Redesigning a minibinder against a Tenacibaculum DUF1493 family protein

The target was a DUF1493 family protein from Tenacibaculum.

Target sequence: METITNIEFIKFIESFSGNYNFVFTRSTLLENDLGITGDDGCDFIKEYAIVFSVDISEFLPSKYFYPEPSLWRSFRNIKIQPLTLGDLENGIIQGYLK

Starting minibinder: MTEAELKAARKRLFKEYRKGRREILKQAGGAAGSTEEDKLAQMRLDRRSEPKYDEIERQLERLAQ

Backbone model:
Amino acid sequence: METITNIEFIKFIESFSGNYNFVFTRSTLLENDLGITGDDGCDFIKEYAIVFSVDISEFLPSKYFYPEPSLWRSFRNIKIQPLTLGDLENGIIQGYLK
Amino acid sequence: MTEAELKAARKRLFKEYRKGRREILKQAGGAAGSTEEDKLAQMRLDRRSEPKYDEIERQLERLAQ
Repeated sequence: METITNIEFIKFIESFSGNYNFVFTRSTLLENDLGITGDDGCDFIKEYAIVFSVDISEFLPSKYFYPEPSLWRSFRNIKIQPLTLGDLENGIIQGYLK
Repeated sequence: MTEAELKAARKRLFKEYRKGRREILKQAGGAAGSTEEDKLAQMRLDRRSEPKYDEIERQLERLAQ
């Protein structure tokens, strides 16, 4: 139950960010493993919601994605919450993401 | 450069950095594939990006004075 089997979701990820040299699992992290954060994170979730008809009205991007000014992070202590492909898969099933 | 042009340049730098990082991650094999080569690639990306960011921020600070 770890491996992502939703082919349309896999193709969506690959169309957004390209091909990765590893198999996606429900534990795969959007930021740490796929490098999806900042404005790309906001764009990703917006497109995901459109493609999969997911209600994101209560989703807070700042909780899960680094803000743009944090690119230079030598001394910044910014912490974000993990967001996994499993979380997104659940969002597709239940119709909302928080 | 104007404030608007500097902010646009900063935005492009962020986009290029995120793209560069994703290219590293694509080849790294996920969390299990983190190697010394991956760490070196990340360090090179940071070294390329940080001076550009510092220069943009310095110019923005001068305009704010």

All structures and effects on binding were computed, not measured, and reflect how a prediction model judged the interface.

1. The first variant combined F14H and L25H on the binder's first helix, where Phe14 had rested against target Glu68 and Pro69, and Leu25 against target Asp33 and Leu34. The swaps were predicted to leave a much weaker binder than the starting design, which remained the running best. No reliable bound arrangement emerged. Two polar imidazoles were probably poor substitutes for hydrophobic packing, although either swap could have done the damage.

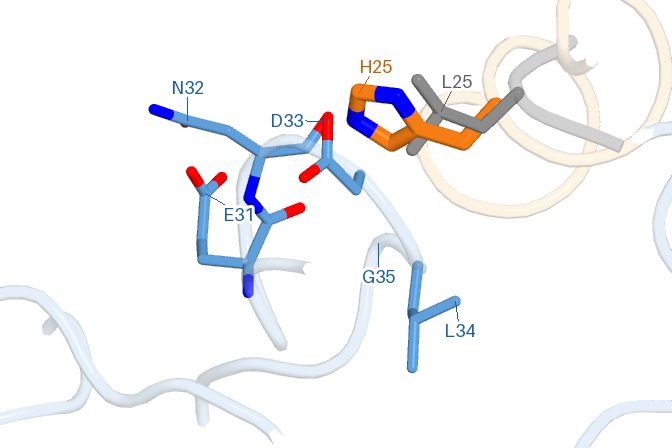
L25H beside target Glu31 to Gly35, with the old side chain gray, the new one orange and target residues blue. In every panel, a dashed line is a polar contact in that particular model; the text counts only contacts that most of the models share.

2. Next came K26R and E50Y. Binder Lys26 had hydrogen-bonded to the backbone of target Ser17, lain along Gly18 to Tyr20, and paired its main chain with that of Asn21. On the second helix, binder Glu50 had leaned on target Trp72. The computed verdict was roughly affinity-neutral, and neither swap was kept. Arginine, another long cation, reproduced the lysine's contacts, and tyrosine met the same tryptophan.

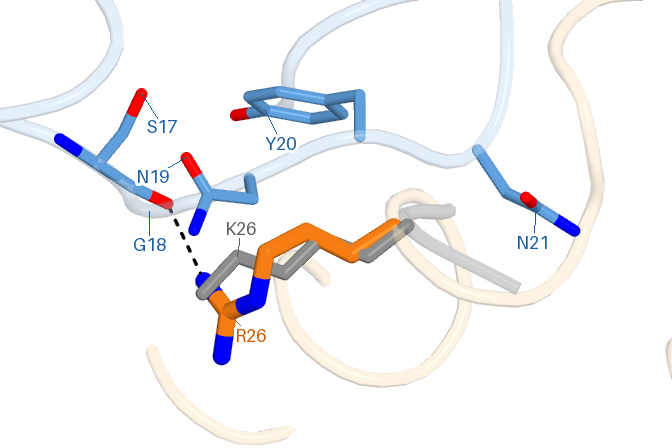
K26R against target Ser17 to Asn21.

3. K26I changed that lysine again, while Y53M replaced a second-helix tyrosine that had touched target Trp72 and hydrogen-bonded to the Pro69 backbone. With both installed, the binder was expected to be far inferior. It could not be placed with confidence. Neither new side chain can donate a hydrogen bond, which may have loosened two separate parts of the interface at once.

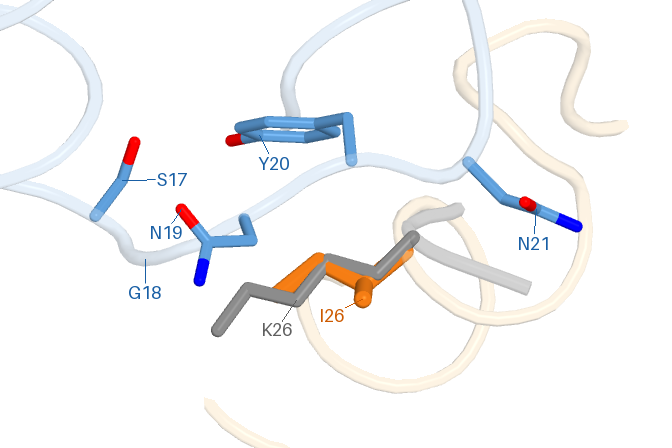
K26I, laid onto the earlier design's pose, near target Ser17 to Asn21.

4. R22D and L25F fell about a helical turn apart. Binder Arg22 had contacted target Gly35 and formed a salt bridge with Asp40, while binder Leu25 had met target Asp33 and Leu34. Compared with the running best, the pair was predicted to reduce affinity sharply. No convincing complex formed. A carboxylate facing target Asp40 would plausibly turn attraction into repulsion, and the bulkier phenylalanine may have contributed.

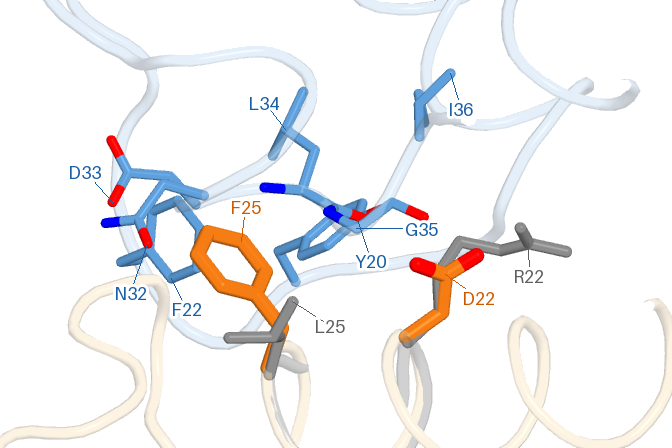
L25F and R22D, laid onto the earlier design's pose, with target Tyr20, Phe22 and Asn32 to Ile36.

5. F14W enlarged the binder ring lying on target Glu68 and Pro69, and A28S changed a first-helix alanine with no steady target contact. By the model's account, this likely enhanced binding greatly, and the variant became the running best. Binder Trp14 spread across target Tyr66, Pro67, Glu68, Pro69 and Phe75, whereas Ser28 only grazed target Asn21 and Phe22. Binder Tyr17 gained a hydrogen bond to target Arg76, and binder Arg18 lost its packing against target Asp40. The broad indole, well suited to prolines and aromatic rings, seemed the likelier source of the gain, though it was not tested alone.

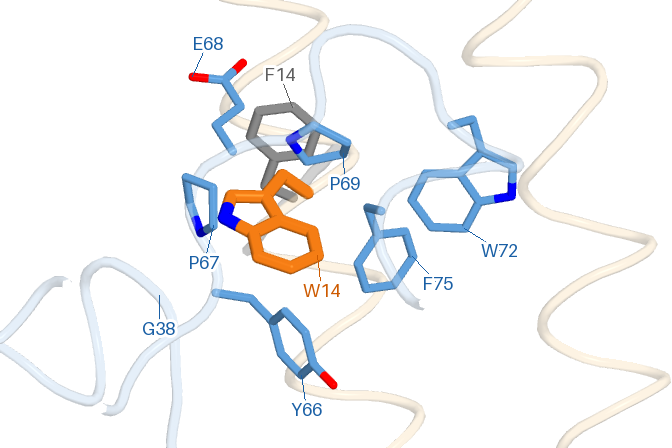
F14W among target Tyr66 to Pro69, Trp72 and Phe75.

6. On that background came Y17F and S49N. Binder Tyr17 had lain against target Trp72 and Phe75 while bonding to Arg76, and second-helix Ser49 had also touched the tryptophan. Swapping these in left a far weaker binder in the prediction. Asn49 stayed on target Trp72, but Phe17 now met target Leu71 and Trp72, with no hydroxyl for Arg76. Binder Arg10 and Lys11 lost their bonds to target Glu68, and Trp14 left target Tyr66. The hydroxyl may have helped position the helix, although the asparagine could share the blame.

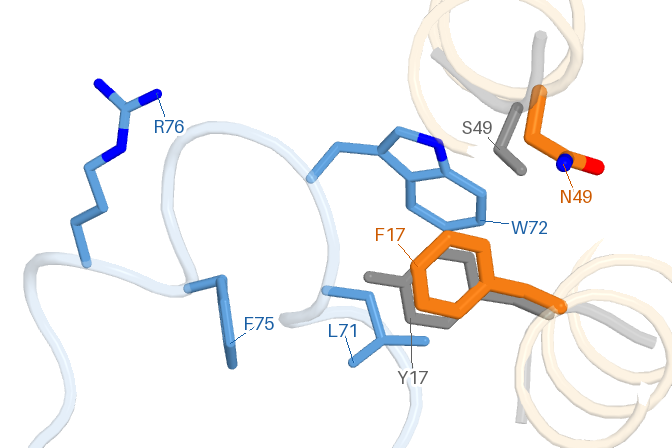
Y17F and S49N with target Leu71, Trp72, Phe75 and Arg76.

7. Y17H replaced the same tyrosine, and L25R the leucine on target Asp33 and Leu34. The computed call was strongly affinity-reducing. The model found no dependable pose. Histidine may have been too short to reach target Arg76, and arginine put a charge where a hydrophobic side chain had packed.

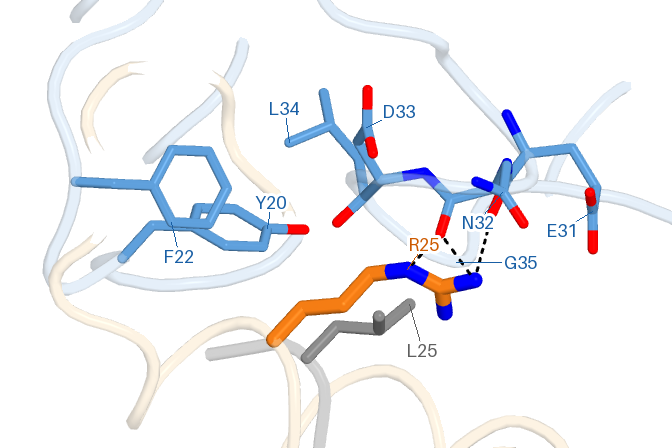
L25R near target Tyr20, Phe22 and Glu31 to Gly35.

8. K26R returned with Q27L. Binder Lys26 had followed target Ser17 to Asn21, and binder Gln27 had made a backbone hydrogen bond with that asparagine. With these installed, the binder was modelled as about equivalent, and the running best stood. Arginine again preserved the lysine's contacts. Leu27 only brushed target Asn21, which also lost its bond with binder Gly29, while binder Tyr53 regained one to the backbone of target Pro69. These changes may have offset each other.

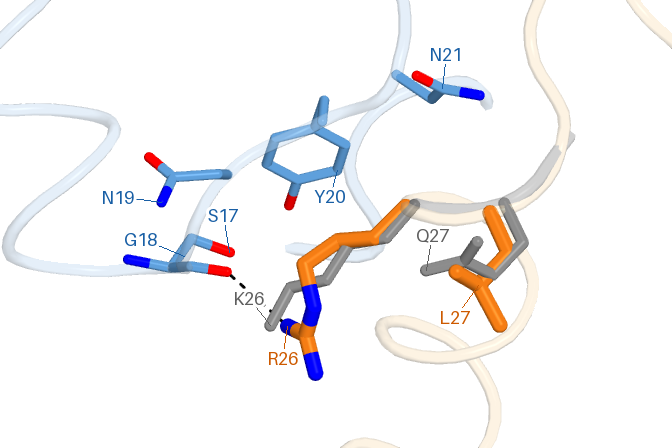
K26R and Q27L along target Ser17 to Asn21.

9. W14F shrank the binder ring covering target Tyr66 to Pro69 and Phe75. Its partner, R21N, removed a first-helix arginine that had paired with target Glu31 and bonded to the Asn32 backbone, albeit near the like charge of Arg76. Against the running best, predicted affinity fell steeply. The binder found no trustworthy placement, perhaps because it had given up both packing surface and a salt bridge.

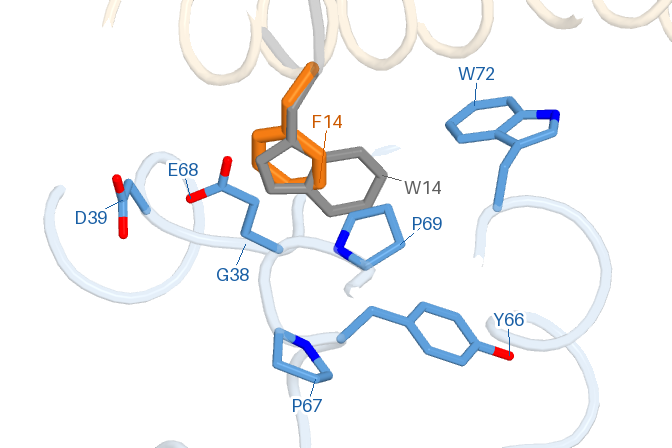
W14F, laid onto the earlier design's pose, near target Gly38, Asp39 and Tyr66 to Pro69.

10. W14F was then paired with Q27E, changing the same indole and the binder glutamine bonded to target Asn21. According to the model, this likely diminished binding greatly. Phe14 held only target Glu68, and Glu27 scarcely reached target Asn21. Binder Arg10 and Lys11 released target Glu68, while binder Arg18 traded its bond to the target's Thr37 backbone for a salt bridge with Glu68. The indole had apparently supported the surrounding polar contacts too.

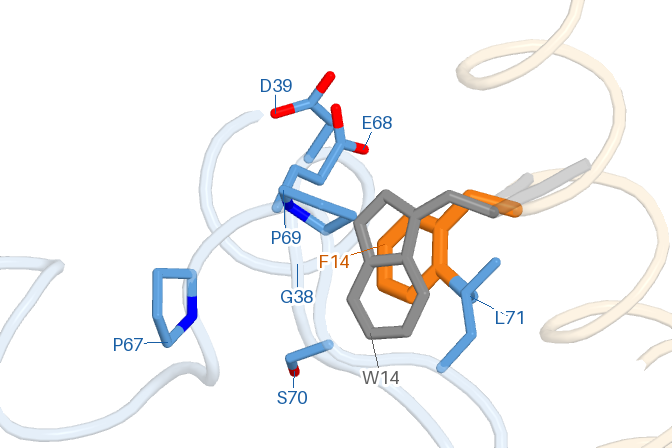
W14F with target Gly38, Asp39 and Pro67 to Leu71.

11. W14A, again with Q27E, removed the ring from the target's Tyr66 to Pro69 loop altogether. The swaps were expected to leave a weaker binder. Ala14 merely skimmed target Glu68 and Leu71, Glu27 hardly met target Asn21, and binder Arg10 and Lys11 again lost target Glu68. With the same partner swap, alanine cost less than phenylalanine, so size alone did not set the outcome. The contacts did not clearly explain that order.

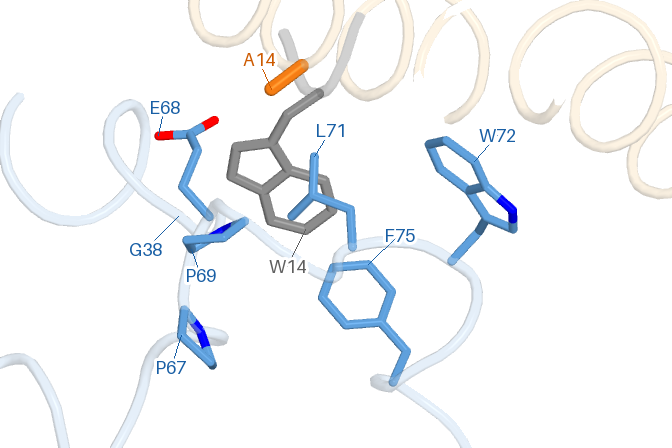
W14A beside target Pro67 to Pro69, Leu71, Trp72 and Phe75.

12. Here W14A removed the indole alongside S49T, at the binder serine touching target Trp72. The prediction was affinity-reducing. Ala14 contacted target Glu68 and Trp72, and Thr49 added a hydrogen bond to that tryptophan. However, binder Tyr17, Arg18 and Gln27 lost hydrogen bonds to target Arg76, Thr37 and Asn21, respectively. The new bond apparently could not make up for these losses and the missing ring.

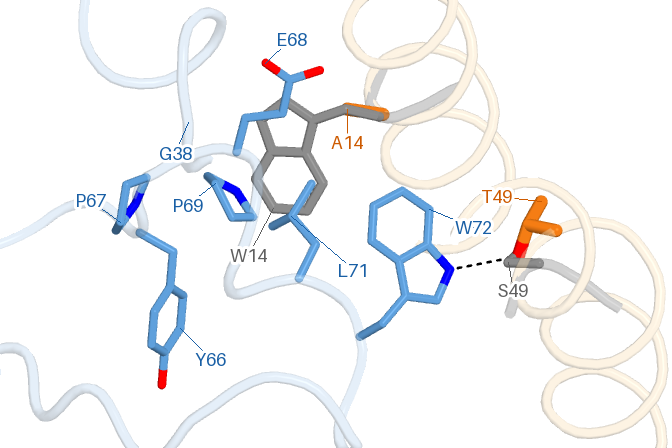
W14A and S49T with target Tyr66 to Pro69, Leu71 and Trp72.

13. W14L put an aliphatic side chain in the indole's place on the target loop, and A31S altered a binder loop residue with no lasting target contact. With both installed, the binder was predicted to be inferior. Leu14 reached target Glu68, Pro69 and Leu71 but missed Tyr66, Pro67 and Phe75, and neighbouring bonds to target Glu68 and Arg76 disappeared. Since Ser31 stayed clear of the target, this suggested that hydrophobicity alone could not replace the indole's broad, flat face.

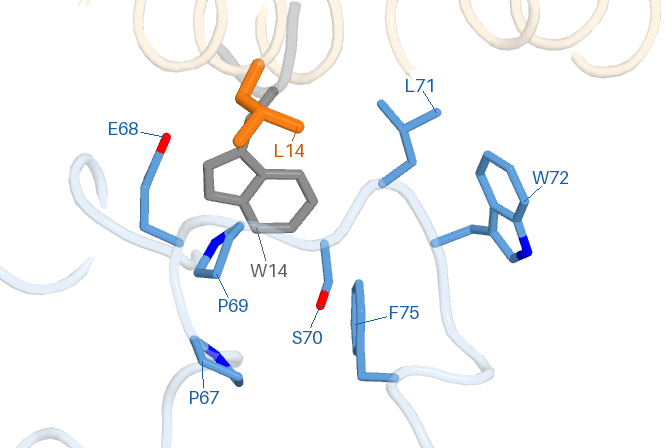
W14L against target Pro67 to Trp72 and Phe75.

14. R18K came with L25R. First-helix Arg18 had lain against target Thr37, bonded to its backbone and formed a salt bridge with Asp40, while binder Leu25 had covered target Asp33 and Leu34. Relative to the running best, the swaps were predicted to reduce affinity severely. No credible pose remained. Lysine keeps the charge but may not bridge both partners as a guanidinium can; equally, L25R could have been responsible.

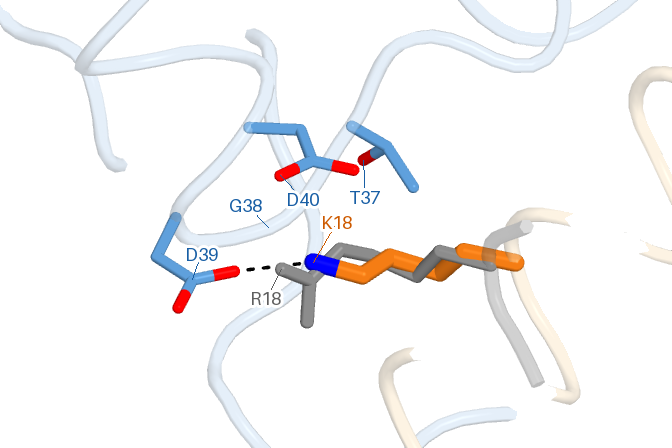
R18K beside target Thr37 to Asp40.

15. R10N replaced the first-helix arginine paired with target Glu68, and L25F the leucine against target Asp33 and Leu34. From what the model said, binding was likely much diminished. The complex was too uncertain to read contacts from. Losing the salt bridge may have mattered, and a rigid ring may have fitted the leucine's site poorly.

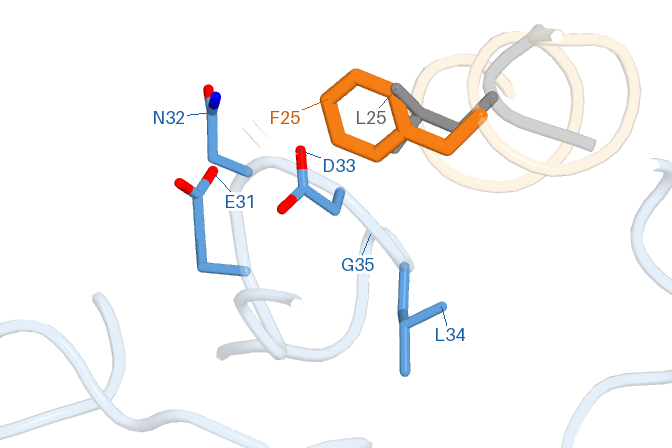
L25F next to target Glu31 to Gly35.

16. Y17L and Y53H changed two binder tyrosines that had contacted target Trp72, the first also engaging Phe75 and Arg76. Swapping them in gave a much weaker predicted binder. The pose shifted: His53 stayed on target Trp72, but Leu17 only grazed target Leu71, and binder Arg10 and Lys11 lost their salt bridges to target Glu68 and Asp39. This again suggested that Tyr17 helped seat the first helix.

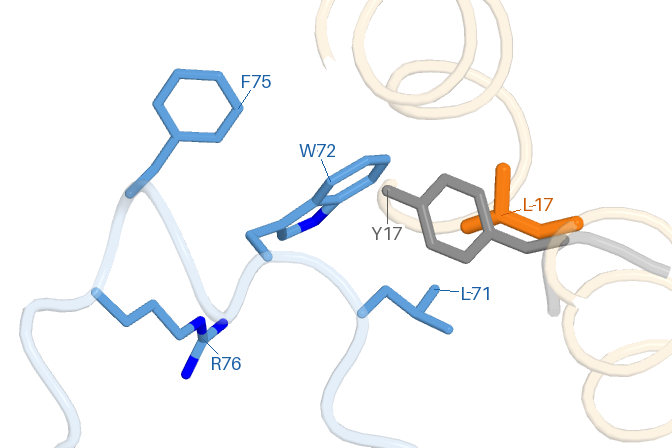
Y17L with target Leu71, Trp72, Phe75 and Arg76.

17. K15Y replaced a first-helix lysine paired with target Asp40, and Q42W a second-helix glutamine that had just reached target Arg76. The model classed the pair as strongly affinity-reducing. It offered no secure placement. Lost charge complementarity at the aspartate or crowding by the new indole could each have accounted for this.

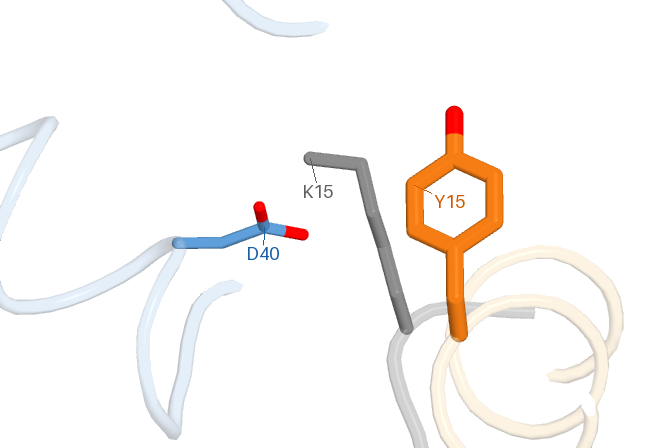
K15Y beside target Asp40.

18. A31H changed the binder's non-contacting loop alanine, and Y53I the tyrosine resting on target Trp72. With these installed, the binder was expected to be roughly equivalent, and neither was carried forward. His31 made no steady contact, and Ile53 only brushed the tryptophan. Binder Arg10 lost its bridge to target Glu68, and Trp14 slipped off target Tyr66 and Pro67. The contacts did not explain why this cost so little.

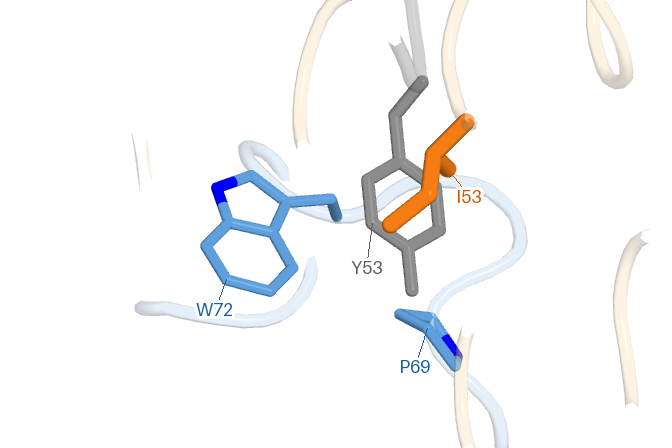
Y53I near target Pro69 and Trp72.

19. D46Q and E57M replaced two acids on the binder's second helix, which had made only glancing contact with target Trp72 and Ser70, respectively. Compared with the running best, the pair was predicted to enhance affinity, and both swaps were kept. Gln46 settled against target Trp72 and made a backbone hydrogen bond with it, while Met57 packed against target Ser70. Binder Trp14 also reached target Thr37, and binder Tyr53 bonded to the backbone of target Pro69. Neutral, flexible side chains were probably easier to bury here than carboxylates, though neither swap could be credited alone.

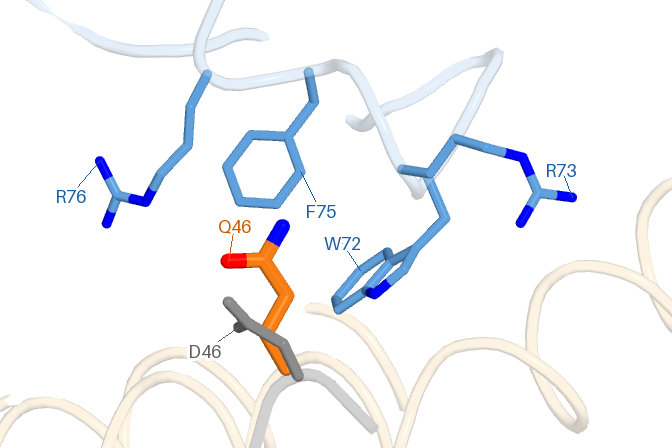
D46Q with target Trp72, Arg73, Phe75 and Arg76.

That variant was the best overall. It carried F14W, A28S, D46Q and E57M, and was predicted to bind far better than the starting design, with a confidently modelled interface.

Final sequence: MTEAELKAARKRLWKEYRKGRREILKQSGGAAGSTEEDKLAQMRLQRRSEPKYDEIMRQLERLAQ

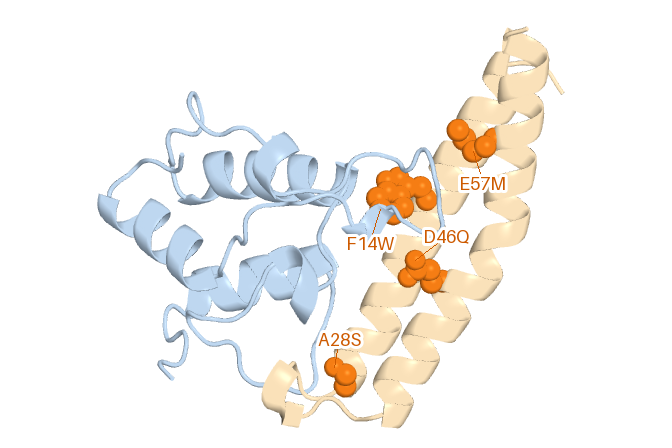
The whole final complex, with the target pale blue, the binder pale orange and the side chains that differ from the start as orange spheres.

The predictions favored a binder with tryptophan at position 14, spread over the target's Tyr66 to Pro69 loop, and tyrosine at 17 against target Trp72 and Phe75. Along the same helix they favored positive side chains facing the target's acids: binder Arg18 and Arg22 at target Asp40, binder Arg21 at target Glu31 and, less strictly, binder Arg10 at target Glu68. Leucine at binder position 25 suited target Leu34, and either lysine or arginine at 26 served target Ser17 to Asn21. On the second helix, the preferred design set neutral Gln46 and Met57 against target Trp72 and Ser70, while tyrosine at 50 and isoleucine at 53 had been tolerated on earlier backgrounds.

The predictions argued against shrinking binder Trp14, replacing Tyr17 or Leu25, and removing or reversing the positive charges facing target Asp40. Because every swap came with a partner, these preferences were best supported where they recurred, at binder positions 14, 17 and 25.